# Mutational analysis of an antibody Fv directed at RsfS

## The covered surface

The starting antibody Fv covered a largely hydrophobic surface of the ribosomal silencing factor RsfS from Gammaproteobacteria. This surface comprised a loop bearing proline and methionine, strands with exposed acidic side chains, and a helical region rich in leucine and aromatic residues. All structures and effects described here were predicted by a model, and binding was never measured.

Target sequence: MQGTQLVEFITEQLEDMKAKDIVVLDVAKLSPMADKIIVCTGTSSRHCRAVANSLLVEAKKAQMPPLGIEGLKEGGWVLLDMNEIIVHVMDQEHRDLFRLEQLWGGDSKHLNN

Starting Fv: VH: EVQLVQSGGGLVKPGGSLRLSCAASGITFSNSDLSWVRQAPGKGLEWVSVIYRRGNTYYADSVKGRFTISRDNSKNTLYLQMNSLRAEDTAVYYCARHNFVGLLLKAAAYWGQGTLVTVSS VL: DIQMTQSPSSLSASVGDRVTITCRASQSIGFVLNWYQQKPGKAPKLLIYAANMLESGVPSRFSGSGSETEFTLTISSLHPDDFATYYCQQSYNESVFTFGQGTKVEIK

This is the structural model for those sequences.
């Protein structure tokens, strides 16, 4: 599963777990790391962990285990590496502070060299 | 638990070649983003090259065309092939692993012990 | 390339002093700035990533602030272990990671 199909799979899992403010950013021409970034918000560190764990479990069931996961223990900002897609599950504090969608949204010059 | 162990340094004449190695343990090597960073004696840090887990490579202008970064995932080892060496390439070379996930987190969290390369006639 | 300029190049301070080091980028890098500590003969150690995120195991007396072109590393109360050279680094440009020239913090 890849491309649009993978985006739909991930966003469905995030929606099922009631993650808020789900944003999909196309970064294929902006970053060597991934094709897309998906950012969403949990209501607490506990909710962020639950969202991330659910995605982890469902991805494993679909035979697409994440290549890696970071921040799961702490919970306020969890990253899941789905290879071509990087998923960020953040509490509101981290979401507001870093504004990841501003970093990549619409300005390709800051990543092209 | 993460360890980056370097080897392959030494003394070489200008125009010569060396290959540096960096063996990793305690990480999933195949999904790591890895850099070489050098430090000339008494000078600051200078980034040299990066290889991303997807295979993309990038080089500092000072080494483009002379240095090649590569990896062997079966041996959990990062390499730097240095050709056409110059006196100004004399430095301690560090391998480094960037934080595991996320475009935001390209900070080098794990470092090798450093390997001295001396280019002198 | 994005140039990173640190100030001061060196400073002298006593244990207990508050120390501030600044780093300026030649263009906006958002918040994508990292701070490292290096002691003589040792590899660098990551202190702060993303301008203000403290790396695991780093004492809370270290803090980072700033965005865009101006960034600050602060040590609220110097410890003997903090006498070292500090480097900022931008990782905003994912194909060229530029370091500042370093700031040496020495005992007064």

Residues are numbered sequentially along each chain. The prefixes H: and L: mark the binder's heavy and light chains, and unprefixed residues belong to RsfS. Each round was compared with the reference, the best design up to that point.

## Contacts with the Met33 loop and the helical patch

Round 1 combined H:p.Leu103Trp, L:p.Val32Phe, L:p.Met53Trp and L:p.Tyr92Ser. H:Leu103 had rested on Met33, L:Val32 and L:Tyr92 on target Leu103, and L:Met53 on Trp77, His94 and Phe98. The set was expected to reduce affinity. The binder could not be placed reliably, perhaps because the added aromatic rings crowded the interface.

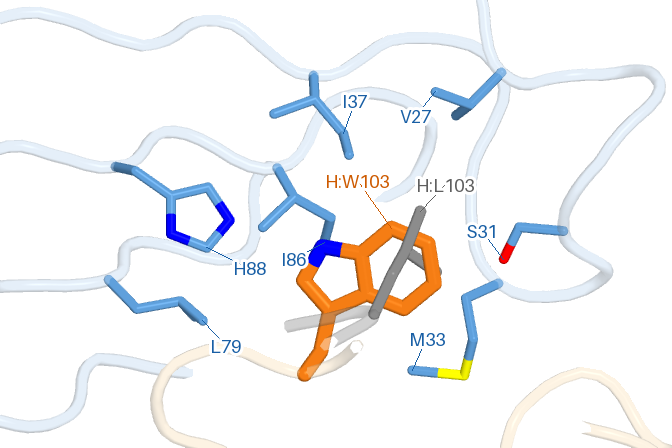
H:p.Leu103Trp is shown near Met33, Ile37 and Ile86, with the old side chain in gray, the new one in orange and target residues in blue. Throughout, dashed lines are the polar contacts of just the one model drawn; the description keeps to bonds found in a majority of the models.

Round 2 introduced H:p.Arg53Val, H:p.Lys106Asp and L:p.Glu94Gln. H:Arg53 had formed a salt bridge with Asp81 and hydrogen bonds to the Met33 and Asn83 backbones. H:Lys106 had touched Met33, and L:Glu94 had contacted Ser31 and Pro32. Predicted affinity fell, and no dependable arrangement emerged. Valine cannot reproduce arginine's polar bonds, which may have contributed.

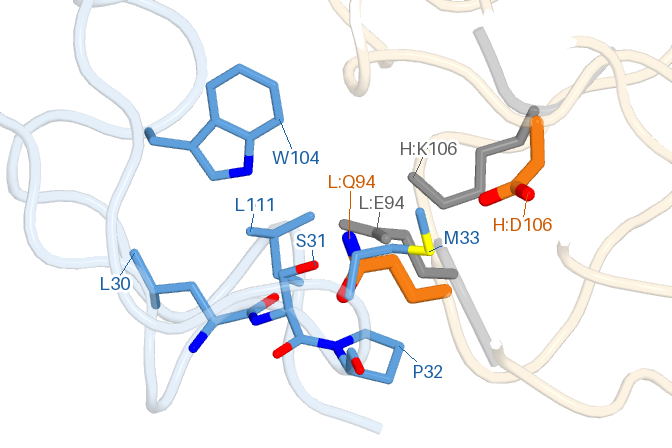
L:p.Glu94Gln and H:p.Lys106Asp are overlaid on the reference beside Ser31, Pro32 and Met33.

Round 3 tested H:p.Asn31Ser, H:p.Asn99Ser, H:p.Leu103Phe and L:p.Phe31Ala. H:Asn31 had hydrogen-bonded to the Leu67 backbone, H:Asn99 had grazed Glu70, H:Leu103 had met Met33, and L:Phe31 had covered Phe98, Leu100 and Leu103. Affinity was expected to remain about the same, and the reference stood. H:Ser31 added hydrogen bonds to Gly68 and Asp81, and H:Phe103 extended to Leu79 and Ile86, whereas L:Ala31 nearly lost touch with the helical patch. Gains and losses plausibly cancelled.

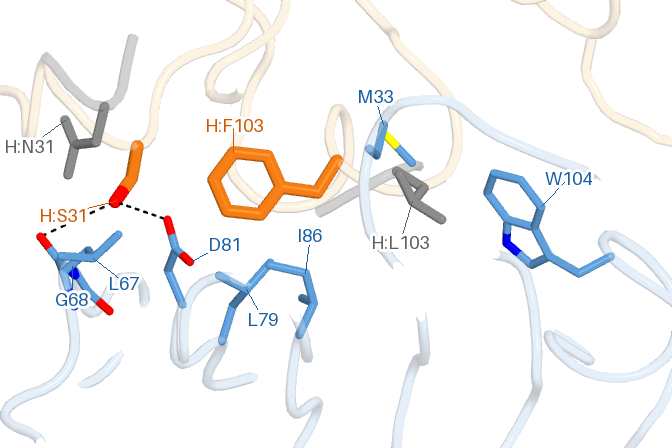
H:p.Leu103Phe and H:p.Asn31Ser appear with Met33, Leu67, Leu79, Asp81 and Ile86.

Round 4 comprised H:p.Arg54Val, H:p.Leu103Asn and L:p.Ser95Leu. Both heavy-chain residues had lain against Met33, with H:Arg54 also salt-bridged to Asp35, while L:Ser95 had brushed Asn113. The model predicted reduced affinity and left the binding geometry unresolved. Loss of the charge pair and of nonpolar cover for Met33 was a possible cause.

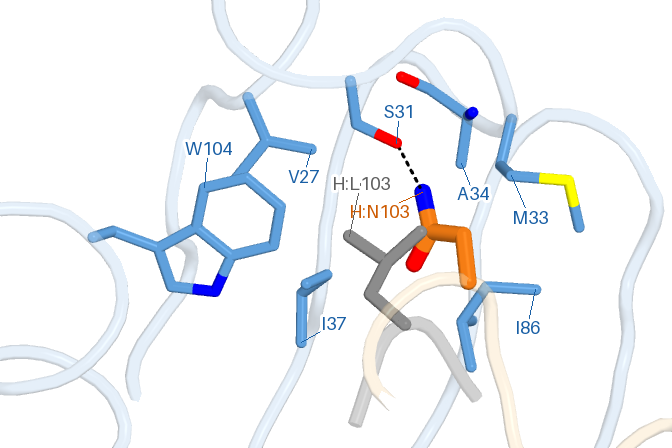
H:p.Leu103Asn is drawn among Met33, Ile37, Ile86 and Trp104.

## The light-chain loops and the adjoining CDR-H3

In round 5, L:p.Asn93Phe replaced a residue in marginal contact with His110 and Leu111. This mutation alone was expected to reduce affinity, and the complex became uncertain. The result suggested that a large hydrophobic ring was poorly suited to this edge of the site.

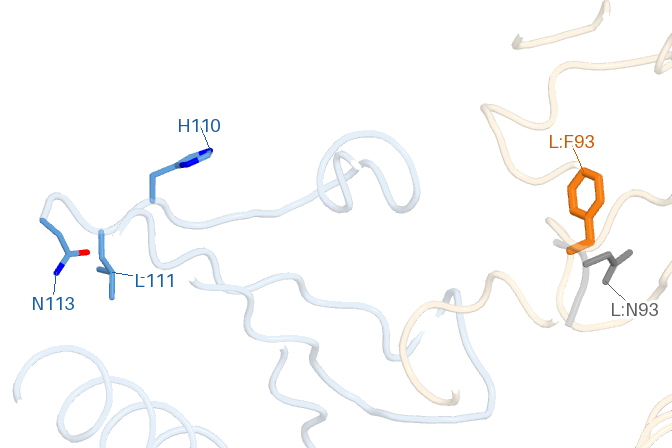
L:p.Asn93Phe is shown beside His110, Leu111 and Asn113.

Round 6 applied H:p.Asn99Arg, L:p.Gly30Phe and L:p.Asn93Asp to the starting design, still the reference. H:Asn99 had only skimmed Glu70, as L:Asn93 had His110 and Leu111, and L:Gly30 had lacked a stable partner. The combination was expected to enhance affinity and became the reference. H:Arg99 formed a salt bridge with Glu70, L:Phe30 settled against Leu103 and Ser108, and L:Asp93 remained peripheral, near Asn112. Charge pairing and added burial probably helped, although their contributions were not separated.

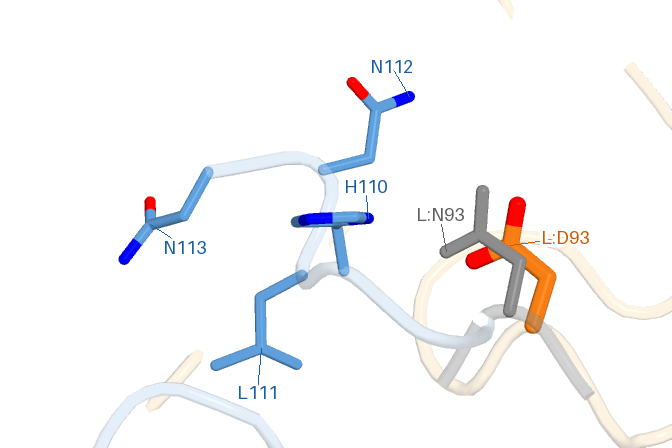
L:p.Asn93Asp appears alongside His110, Leu111, Asn112 and Asn113.

Round 7 brought together H:p.Leu104Ile, L:p.Phe30Gly and L:p.Phe31Ile. All the replaced residues had touched target Leu103, with H:Leu104 also reaching Trp104, L:Phe30 reaching Ser108, and L:Phe31 reaching Phe98 and Leu100. A large reduction in affinity was predicted, with no reliable placement of the binder. Removing both CDR-L1 rings while reshaping H:Leu104 likely stripped hydrophobic cover from the helical patch.

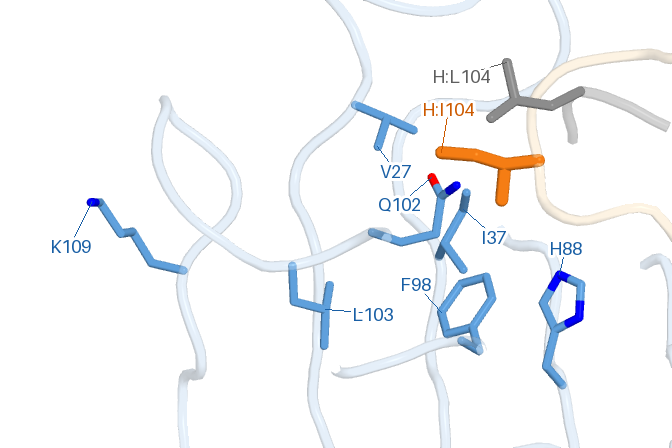
H:p.Leu104Ile is drawn with His88, Phe98, Gln102 and Leu103.

In round 8, L:p.Ala50Ser altered a residue lying against Phe98. Predicted affinity was essentially unchanged, and the mutation was not retained. Serine preserved that contact, suggesting that either small side chain fitted.

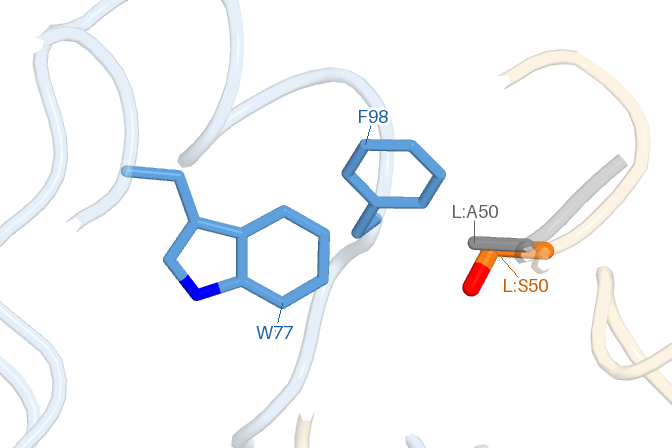
L:p.Ala50Ser is shown next to Trp77 and Phe98.

## CDR-H2 and CDR-L3 around Pro32

Round 9 combined H:p.Tyr52Trp, H:p.Arg99Ile, L:p.Phe30Leu and L:p.Asn52Ser. H:Tyr52 had covered Pro32 and Met33, H:Arg99 had paired with Glu70, L:Phe30 had met Leu103 and Ser108, and L:Asn52 had grazed Leu97 and Phe98. Together, the mutations were expected to reduce affinity. H:Trp52 kept the same partners and L:Ser52 stayed marginal, but H:Ile99 disengaged and L:Leu30 lost Ser108. The missing salt bridge was a likely contributor, consistent with round 6.

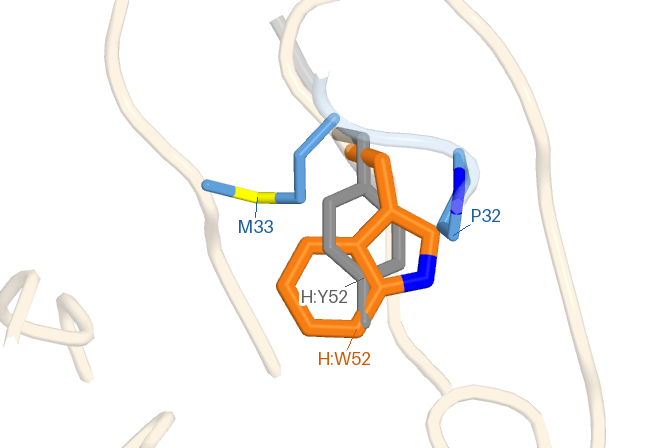
H:p.Tyr52Trp appears with Pro32 and Met33.

Round 10 tested H:p.Asn31Asp, H:p.Arg54Lys, H:p.Tyr58Leu and L:p.Tyr92Ile. H:Asn31 had touched Leu67, H:Arg54 had paired with Asp35, and H:Tyr58 had lain on Pro32 and Asn112. L:Tyr92 had contacted Leu103 and hydrogen-bonded to the Ser108 and Lys109 backbones. Computed affinity declined, and the reference was kept. The structure was too uncertain to assign contacts, though smaller aliphatic residues may have been poor substitutes for the tyrosines.

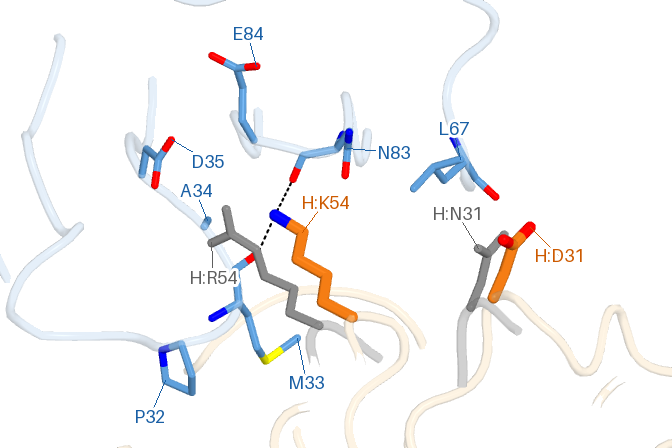
H:p.Arg54Lys and H:p.Asn31Asp are drawn near Met33, Asp35, Leu67 and Asn83.

In round 11, L:p.Glu94Leu replaced a glutamate that had hydrogen-bonded to Ser31, touched Pro32 and formed a salt bridge with Lys109. The mutation was expected to enhance affinity and was carried forward. L:Leu94 nestled against Ser31, Pro32 and His110, and both it and L:Tyr92 gained backbone hydrogen bonds with His110. Nonpolar packing and main-chain pairing apparently outweighed the salt bridge, an interaction that often contributes little when exposed to water.

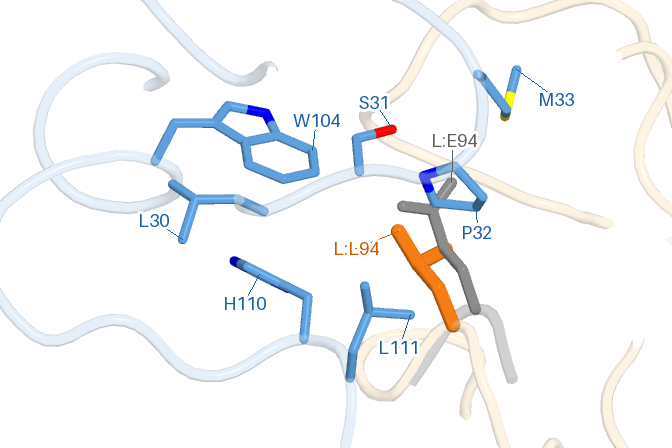
L:p.Glu94Leu is shown among Ser31, Pro32, His110 and Leu111.

## CDR-H3 and the strand surface

Round 12 introduced H:p.Leu103Ala, H:p.Leu105Pro and H:p.Lys106Tyr. In the reference, H:Leu103 had only brushed Trp104, H:Leu105 had made no persistent contact, and H:Lys106 had leaned on Met33. No appreciable change in affinity was predicted, and the set was not adopted. H:Ala103 grazed Leu79, H:Pro105 remained unengaged and H:Tyr106 retained Met33, so little contact seemed to be gained or lost.

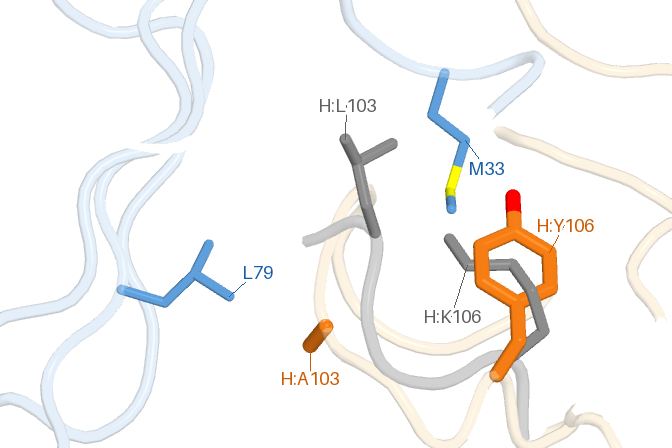
H:p.Leu103Ala and H:p.Lys106Tyr appear near Met33 and Leu79, with the reference superimposed on the variant.

Round 13 paired H:p.Leu103Glu with L:p.Asn52Val. The leucine had been at the fringe of Trp104, and the asparagine at the fringe of Leu97 and Phe98. Enhanced affinity was expected, making this variant the reference. H:Glu103 lay against Ile37, Ile86 and Trp104 and hydrogen-bonded to His88, while L:Val52 engaged Phe98. Glutamate may have had the reach to find a polar partner within a hydrophobic pocket, but either mutation could have driven the gain.

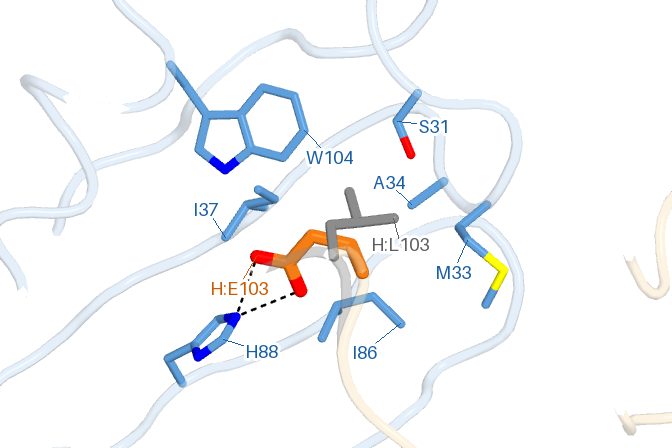
H:p.Leu103Glu is drawn with Ile37, Ile86, His88 and Trp104.

Round 14 examined H:p.Lys106Tyr alone, where lysine had still rested on Met33. It was expected to reduce affinity and was discarded. Tyrosine kept that contact, while nearby residues exchanged partners: H:Val101 lost Gly68 and Asp81, and H:Leu104 gained Trp77 and Leu100. These shifts did not clearly explain the decline, and the neutral result of round 12 suggested that tyrosine's effect depended on its neighbours.

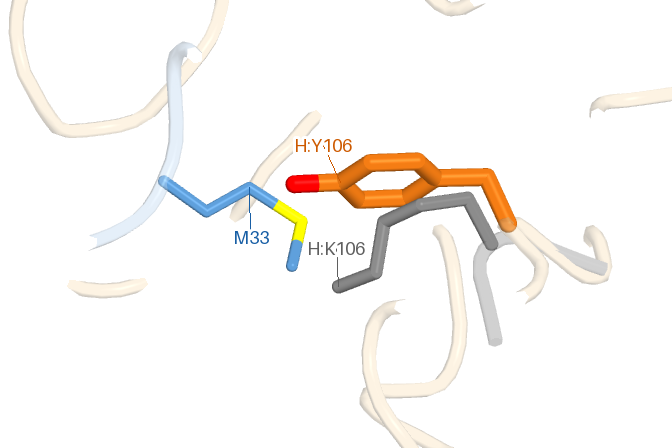
H:p.Lys106Tyr is shown beside Met33.

Round 15 comprised H:p.Val101Ile, H:p.Gly102Ile, H:p.Leu104Met and H:p.Leu105Pro. H:Val101 had spanned Gly68 to Glu70, Leu79 and Asp81, and H:Gly102 had skimmed Met33, Leu79 and Ile86. H:Leu104 had contacted Leu103, Trp104 and His110, and H:Leu105 had by then reached Trp77 and Leu79. The set was expected to enhance affinity and was retained. H:Ile101 added Leu80 and a backbone hydrogen bond to Glu70, H:Met104 kept the leucine's partners, and H:Ile102 took over Trp77 and Leu79 as H:Pro105 withdrew. Fuller coverage of the strands probably helped, though no mutation was isolated.

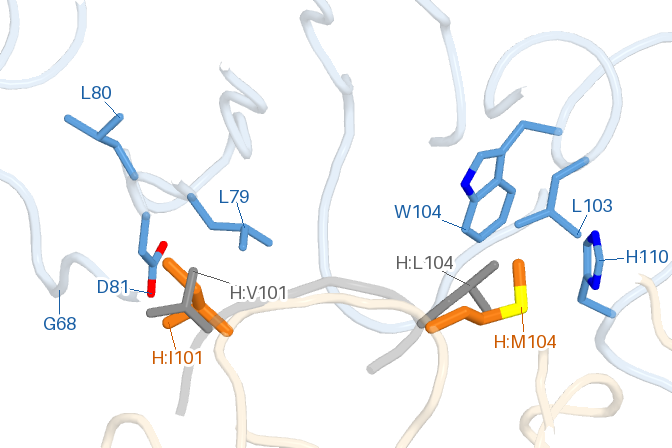
H:p.Val101Ile and H:p.Leu104Met appear with Gly68, Leu79, Leu80, Trp104 and His110.

## The interface as a whole

The round 15 design was the best overall, with far better predicted affinity than the starting Fv. It carried the mutations of rounds 6, 11, 13 and 15.

Final Fv: VH: EVQLVQSGGGLVKPGGSLRLSCAASGITFSNSDLSWVRQAPGKGLEWVSVIYRRGNTYYADSVKGRFTISRDNSKNTLYLQMNSLRAEDTAVYYCARHRFIIEMPKAAAYWGQGTLVTVSS VL: DIQMTQSPSSLSASVGDRVTITCRASQSIFFVLNWYQQKPGKAPKLLIYAAVMLESGVPSRFSGSGSETEFTLTISSLHPDDFATYYCQQSYDLSVFTFGQGTKVEIK

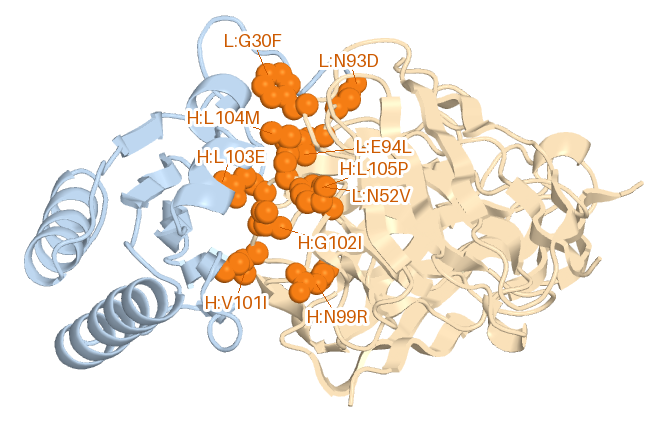
The final complex is shown with RsfS in pale blue, the binder in pale orange and side chains that differ from the start as orange spheres.

The predictions favored broad hydrophobic coverage of RsfS, with charged residues placed opposite specific partners. On the strands, this meant aliphatic side chains such as H:Ile101 and H:Ile102, with H:Glu103 reaching His88. The helical patch suited aromatic rings at L:Phe30, L:Phe31 and L:Tyr92, nonpolar residues at L:Val52, L:Met53 and H:Met104, and a small side chain at L:Ala50. Around Pro32, the favored design used the H:Tyr52 ring and the aliphatic L:Leu94, the only gain traced to a single mutation. The acidic Asp81, Asp35 and Glu70 were matched by H:Arg53, H:Arg54 and H:Arg99, respectively.

The predictions argued most directly against phenylalanine in place of L:Asn93 and, in the round 13 background, tyrosine in place of H:Lys106. Combined mutations also cautioned, less specifically, against removing the salt-bridging arginines, stripping aromatic rings from the helical patch, or enlarging several already packed side chains at once.